Minibinder variants against a DUF7674 domain-containing protein

The site posed a problem of mixed chemistry: a binder had to cover helices rich in alanine, glycine and aliphatic side chains while also accommodating scattered charges and an acidic loop. The target was a DUF7674 domain-containing protein from Actinomycetota, possibly a single domain of it. Nothing was measured in a lab; all structures and outcomes were computational predictions.

Target sequence: MSASTVAAIGGLVDAHRELTPVLAEHLQDNDGELLPHLVMADIVRWLVDHRETDPEVCQSILEWLEREYTRGPEDVRGLITVSGVELIPDPGQPGSELRDLLGPELKRVDPWLV

Starting binder sequence: SIEEAKKSLRKGFKKLREEYGSGEHLEGMKSFVFAFFKAGLYILSPELAKEKEEEARKVVEEKSEEPIKEGDVEGIIKELEKLAQ

Predicted complex (target, then binder):
């Protein structure tokens, strides 16, 4: 875990207030510790759960991740790839359509679109 | 609880300071502190977090005009206590 991944989670949640409950529940479940890869996985789950009720928020979150992937250091790119894009549900499962919202750089790391 | 919120904020801020010192990640630092401050309010009450969101952002912005120092974190913690009561 690095400060860059901590800052990325902080920035994502700051930009998207809908994610505040996700961060709060994570901190309660983990004795106040931030585990960026677990929070990112929970954010993907949030995207799946809200893709129909909050489609513009989901799009904004994925666009934010595209920008951070493009400009961020390797550990942030790894966070977004391993615990973000790779956790989008497989084709045929509910939520797989989230991959249609990925920007060009994140589509390149999606194992189903490469 | 408020103690969980305070613990989380101190842990996250300490790690950020230890890894990057100051300056280079000022914007990430402010975003991190604000996000964690709101999460702390949410732990106390989701309604409080929604009601006090604008006040929370003002507190963080007023306390964090420079690279965040150890004293700034404690000031932010005291503002969390005020908003909780």

In the starting design, binder helix 1 reached both the target's N-terminus and its loop at Asp31, Gly32 and Glu33. Helix 2 lay across the target's helices, and helix 3 formed salt bridges with target Asp14 and Arg17. Each mutant was made from the incumbent, the best design up to that point, and compared with it.

1. Swapping in S31N and Y42F was predicted to leave the binder weaker. Binder Ser31 had hydrogen-bonded to target Asp14, and binder Tyr42 had rested on target Pro21 and Ala24. The mutant could not be placed reliably on the target, so its contacts were unknown and neither substitution could be singled out. The starting design remained the incumbent.

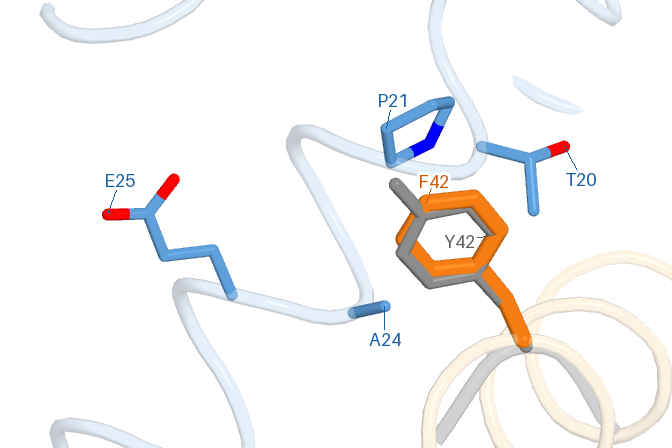
The Y42F site, with the old side chain in gray, the new one in orange, and target Thr20, Pro21, Ala24 and Glu25 in blue. In every panel, a dashed line is a polar contact in that particular model; the text counts only contacts that most of the models share.

2. For Y20F with F36M, predicted affinity improved over the incumbent. Binder position 20 gave up its hydrogen bonds to target Ser4, but the phenylalanine still lay against Ala3 and Ser4 and added Ala7. Binder Met36 touched only target Leu27, whereas Phe36 had also reached Leu23 and Leu34. A fully apolar ring may have suited the alanine patch, although the two effects were not separated. Both substitutions were carried forward.

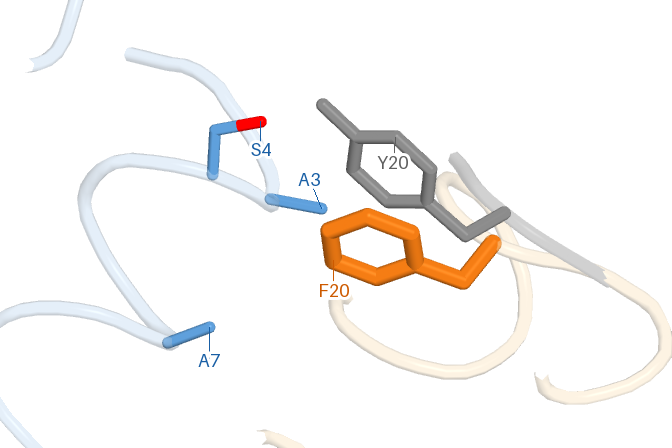
Y20F beside target Ala3, Ser4 and Ala7.

3. Computationally, the binder carrying G28A bound more favorably than the incumbent. Like the glycine before it, binder Ala28 only grazed target Ala7, so local contacts did not explain the gain. Alanine's greater helix propensity may have steadied helix 2. Elsewhere, binder Glu4 settled against target Asp31 and Gly32, despite the aspartate's like charge, and binder Ser8 left target Leu27. G28A was kept.

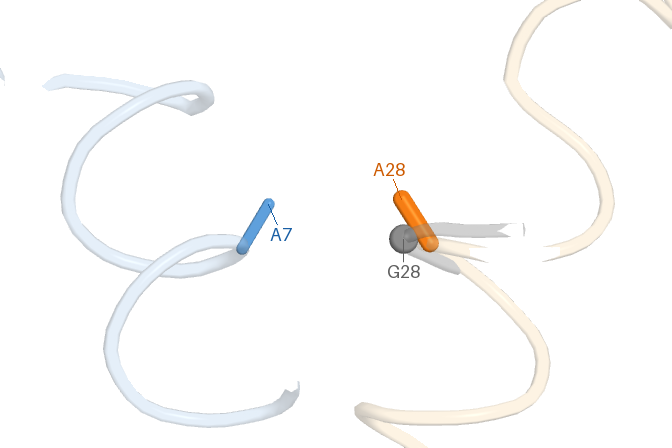
G28A and target Ala7.

4. Under A5R and Y42E, modelled binding was severely impaired. Binder Ala5 had made only marginal contact with target Leu27, while binder Tyr42 had covered target Thr20, Pro21 and Ala24. No trustworthy complex emerged. Glutamate would be a poor substitute for a ring on that uncharged patch, but the bulky arginine could also have contributed. Neither was retained.

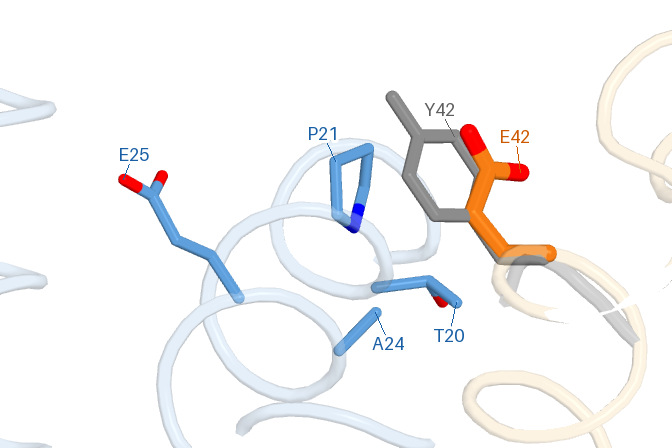
Y42E with target Thr20, Pro21, Ala24 and Glu25.

5. Introducing S8Q was predicted to make a much weaker binder. Binder Ser8 had hydrogen-bonded to the backbone of target Gly32. Glutamine touched target Leu27 and Gly32 without that bond, and binder Glu4 lost its contacts with the loop, although binder Phe32 gained target Leu34. The longer side chain probably crowded the place where helix 1 met the loop. The incumbent stood.

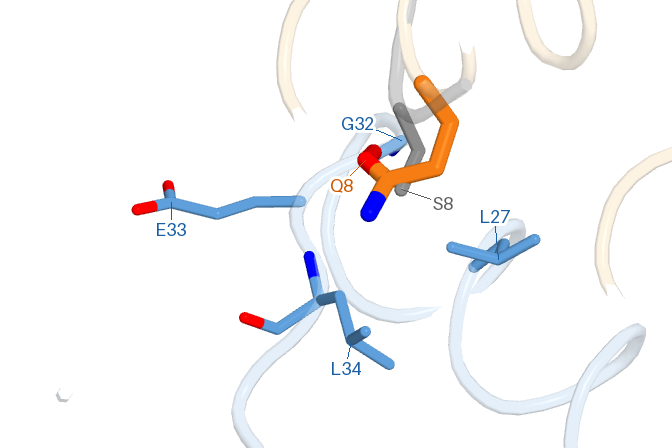
S8Q near target Leu27, Gly32, Glu33 and Leu34.

6. For S8K with K11N, predicted affinity declined steeply from the incumbent. Binder position 8 left target Gly32 for Gln28 and a salt bridge with Asp31. Binder position 11 exchanged its salt bridge with target Glu33 for hydrogen bonds to Asp31, and binder Glu4 again came off the loop. The new polar pairings apparently could not make up for the altered fit, and the mutant was dropped.

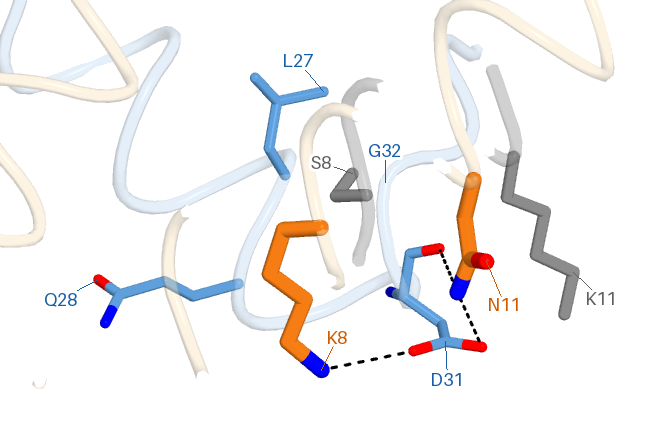
S8K and K11N with target Leu27, Gln28, Asp31 and Gly32, the old binder superposed on the new pose.

7. In the model, the binder carrying S31L and A35H bound far less favorably than the incumbent. Binder Ser31 had hydrogen-bonded to target Asp14, and binder Ala35 had nestled against target Gly10, Val13 and Asp14. The mutant's placement was too uncertain to interpret. Leucine could not supply the serine's side-chain hydrogen bond, and histidine may have been too large for the alanine's space; either could explain the loss. Both were discarded.

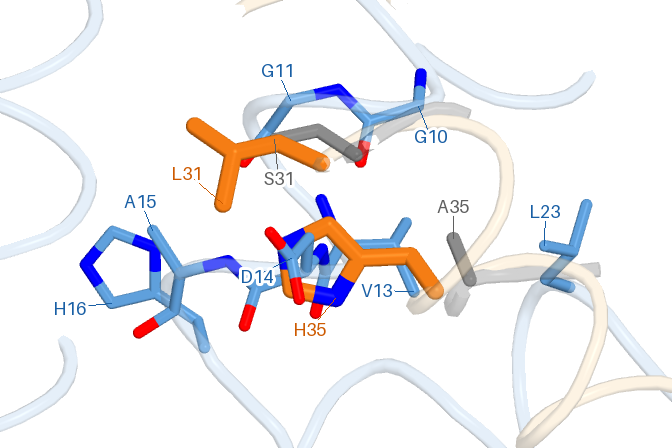
A35H and S31L overlaid on the earlier design's pose, with target residues including Gly10, Gly11, Val13 and Asp14.

8. Under F20S and A28R, predicted binding was impaired. Binder Phe20 had covered target Ala3 and Ala7, whereas serine scarcely reached Ala3, and binder Leu16 lost target Val6. Binder Arg28 made fuller contact with target Ala7 than alanine had, and paired with the binder's own Glu68. Reduced apolar cover was a plausible cause, though not an isolated one. The incumbent was unchanged.

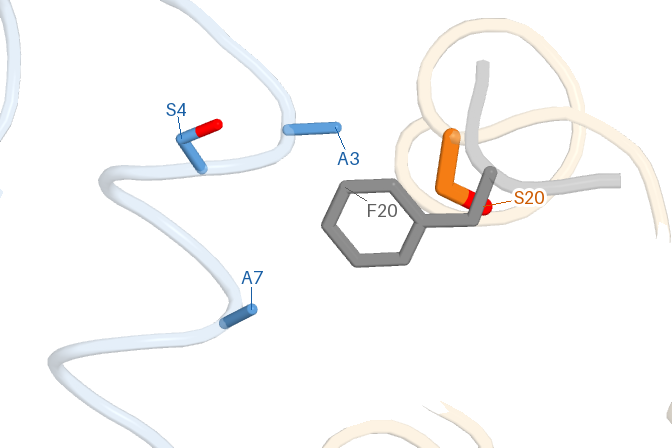
F20S beside target Ala3, Ser4 and Ala7.

9. Swapping in S8A was predicted to give a stronger binder. Binder position 8 traded the serine's hydrogen bond to target Gly32 for contact with Leu27. Binder Glu4 also gained target Leu27, and binder Lys7 came to rest on target Gly32. A methyl group seemed to suit the leucine while letting helix 1 stay close to the loop. This mutant became the incumbent.

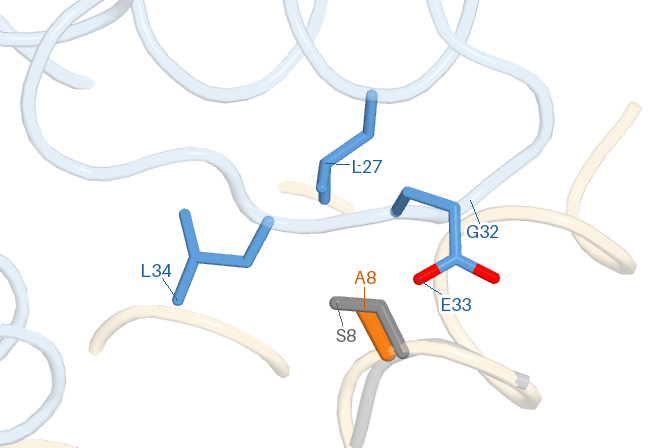
S8A near target Leu27, Gly32, Glu33 and Leu34.

10. For K7S with Y42L, computed affinity fell below the incumbent's. Binder Lys7 had formed a salt bridge with target Glu33 and a hydrogen bond to the Asp31 backbone; serine made neither and only brushed Gly32. Binder Leu42 kept the tyrosine's partners, target Thr20, Pro21 and Ala24, while binder Ala8 shifted from target Leu27 to Gly32. The lost polar bonds or the smaller side chain at position 42 could have been responsible. Neither substitution was kept.

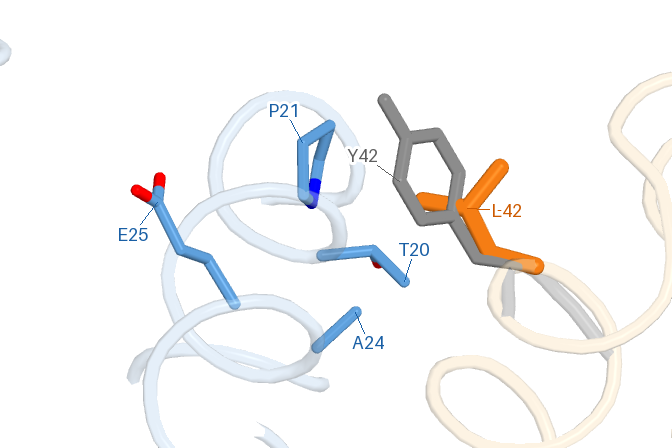
Y42L with target Thr20, Pro21, Ala24 and Glu25.

11. Computationally, the binder carrying E4D bound comparably to the incumbent. Binder Asp4 retained the glutamate's contacts with target Leu27, Gln28, Asp31 and Gly32. Both it and binder Ala8 gained hydrogen bonds to the target's Gly32 backbone, but its carboxylate sat close to that of target Asp31. Bonding and repulsion may have cancelled. The incumbent stayed in place.

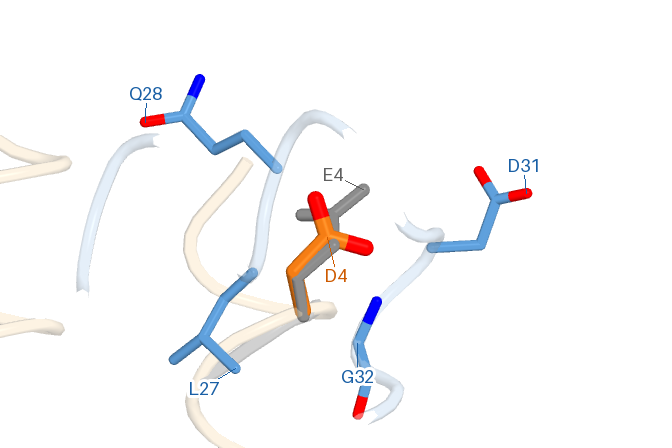
E4D alongside target Leu27, Gln28, Asp31 and Gly32.

12. Under A8M and K38Y, modelled binding was greatly impaired. Binder Met8 extended beyond target Leu27 to Gln28 and Gly32, and binder Glu4 lost most of its contacts, although binder Lys11 gained bonds to target Asp31. Binder Tyr38 lay against target Arg17 and Thr20, where lysine had hardly engaged. The resemblance to S8Q suggested crowding at position 8, without clearing the tyrosine. The pair was set aside.

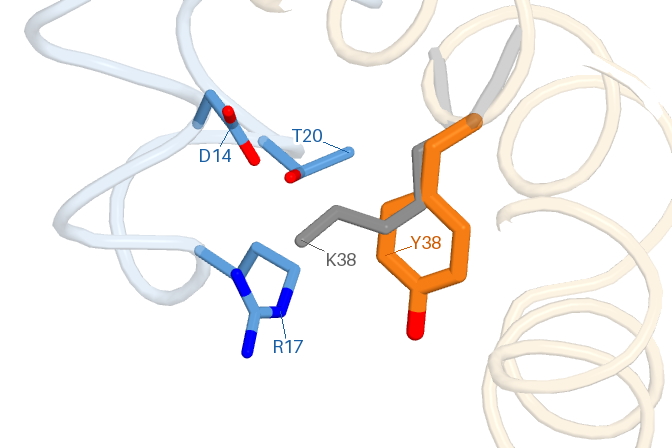
K38Y with target Asp14, Arg17 and Thr20.

13. Introducing E4D and K38L was predicted to leave the binder stronger. Binder Asp4 made the same contacts as in mutant 11. Binder Lys38 had only skimmed target Asp14 and Thr20, but leucine fitted against Arg17 and Thr20, and binder Phe34 also reached that arginine. Because E4D alone had been neutral in the same background, the gain most likely came from K38L. Leucine plausibly covered the arginine's aliphatic stem while removing a nearby positive charge. Both were carried forward.

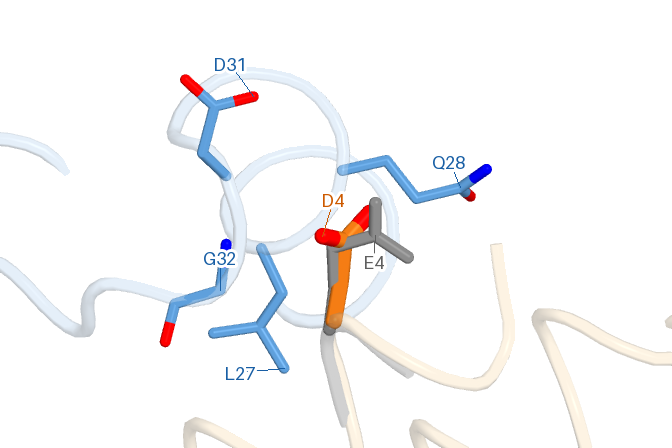
E4D with target Leu27, Gln28, Asp31 and Gly32.

14. For F32H, predicted affinity dropped sharply from the incumbent. Binder Phe32 had spanned target Val6 and Leu34, whereas histidine made only glancing contact with these and Gly10. Binder Asp4 also lost target Leu27, Gln28 and its hydrogen bond to Gly32. The smaller, more polar ring apparently filled this hydrophobic space poorly, and Phe32 was retained.

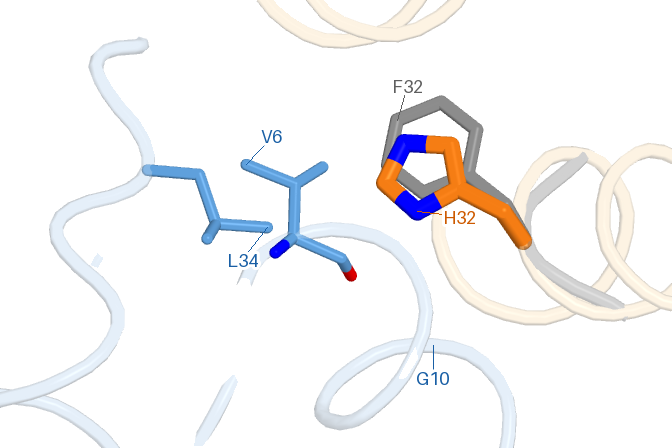
F32H among target Val6, Gly10 and Leu34.

15. In the model, the binder carrying A8L bound much less favorably than the incumbent. Binder Ala8 had touched target Leu27 and shared a backbone hydrogen bond with Gly32. Leucine lost both interactions, lying instead against target Gln28, Asp31 and Gly32, and binder Asp4 came away from target Leu27 and Gln28. Since apolar leucine fared poorly just as polar glutamine had, size seemed to be the limit here. Ala8 stayed.

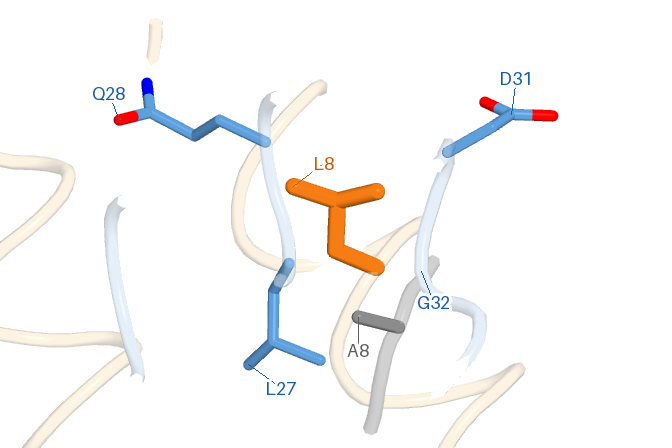
A8L with target Leu27, Gln28, Asp31 and Gly32, the old binder superposed on the new pose.

16. Under K7T and S31H, predicted binding was preserved. Binder Thr7 still touched target Gly32 but lacked the lysine's bonds to Asp31 and Glu33. Binder His31 hydrogen-bonded to target Asp14, as serine had, and added contact with Gly11. Either both substitutions were tolerated or a gain at one offset a loss at the other. The incumbent was not replaced.

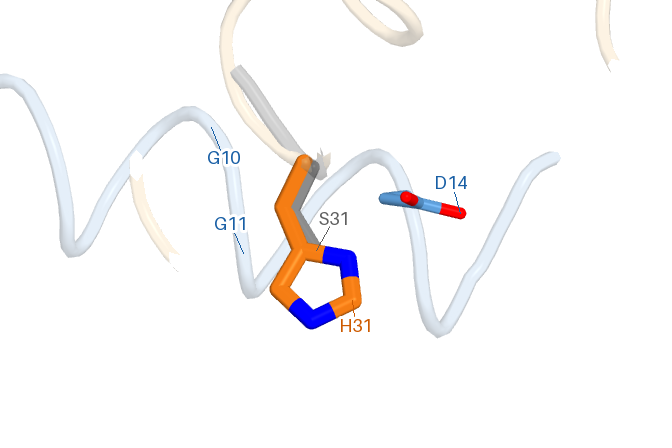
S31H beside target Gly10, Gly11 and Asp14.

17. Swapping in M36Y and A39L was predicted to leave the binder far weaker. Binder Met36 had lain against target Leu23 and Leu27, and binder Ala39 against target Leu23 and Ala24. No reliable arrangement of the complex was obtained. Enlarging side chains on adjacent helical turns may have overfilled the space around target Leu23, though their shares in the loss were unresolved. Neither was adopted.

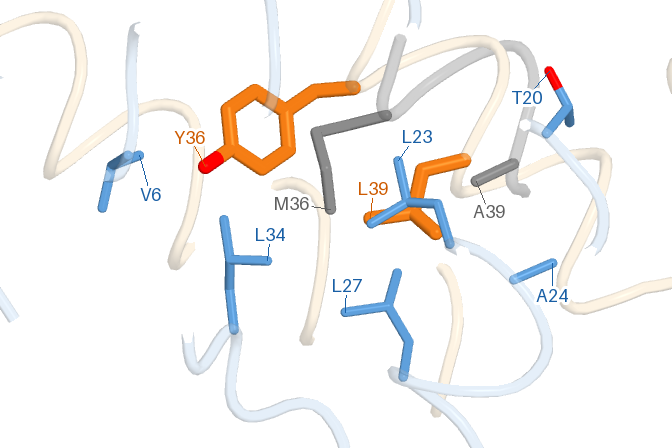
A39L and M36Y overlaid on the earlier design's pose, with target residues including Leu23, Ala24, Leu27 and Leu34.

18. For D4V, computed affinity showed no real departure from the incumbent. Binder Val4 kept the contacts with target Leu27, Gln28, Asp31 and Gly32, shedding both the hydrogen bond to Gly32 and the like charge beside Asp31. Glutamate, aspartate and valine had behaved alike, which suggested that charge mattered little overall at this position. Asp4 remained.

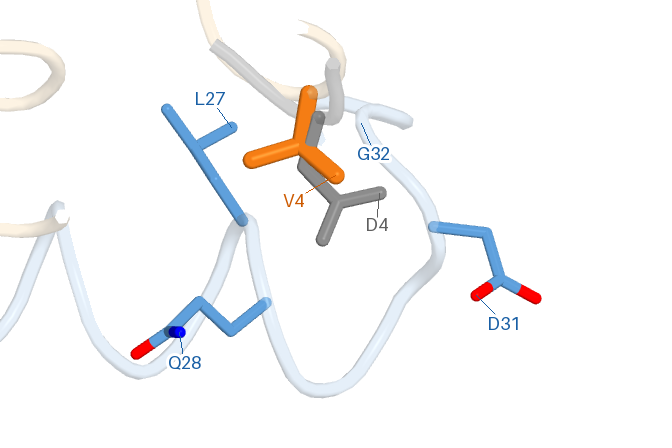
D4V alongside target Leu27, Gln28, Asp31 and Gly32.

The best design overall was mutant 13, which carried E4D, S8A, Y20F, G28A, F36M and K38L and was predicted to bind far better than the start.

Final binder sequence: SIEDAKKALRKGFKKLREEFGSGEHLEAMKSFVFAMFLAGLYILSPELAKEKEEEARKVVEEKSEEPIKEGDVEGIIKELEKLAQ

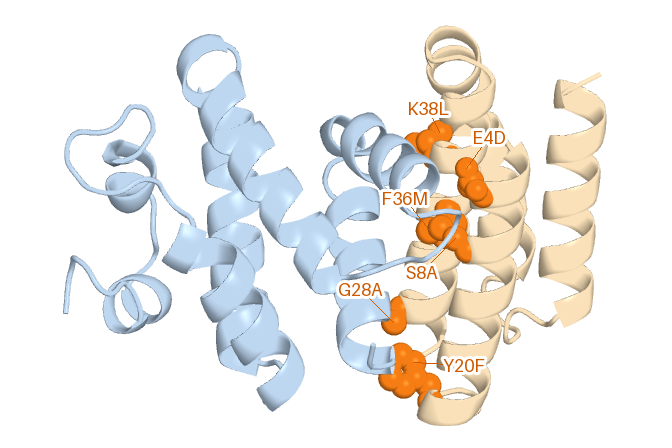
The final complex, with the target in pale blue, the binder in pale orange, and side chains that differ from the start as orange spheres.

On binder helix 1, the predictions favored alanine at position 8, close against target Leu27 and Gly32; every mutant with something larger than serine there fared much worse. They also favored Phe20 over target Ala3 and Ala7, though that evidence came from paired substitutions. Binder Lys7 and Lys11 complemented target Glu33, but Lys7 could give way to threonine alongside S31H, and position 4 accepted either acidic residue or valine.

On binder helix 2, the predictions favored a helix-forming alanine at 28, an apolar ring at 32 between target Val6 and Leu34, and leucine at 38 against target Arg17 and Thr20. More tentatively, since these positions changed only in pairs, they favored serine or histidine at 31 to hydrogen-bond with target Asp14, alanines at 35 and 39, methionine at 36, and tyrosine at 42 over target Pro21. The helix 3 salt bridges, from binder Glu53 and Arg57, persisted but were never varied. The clearest things to avoid were bulk at binder position 8 and a smaller, polar ring at 32, followed by larger replacements for Ala35 and Ala39 and a negative charge at 42.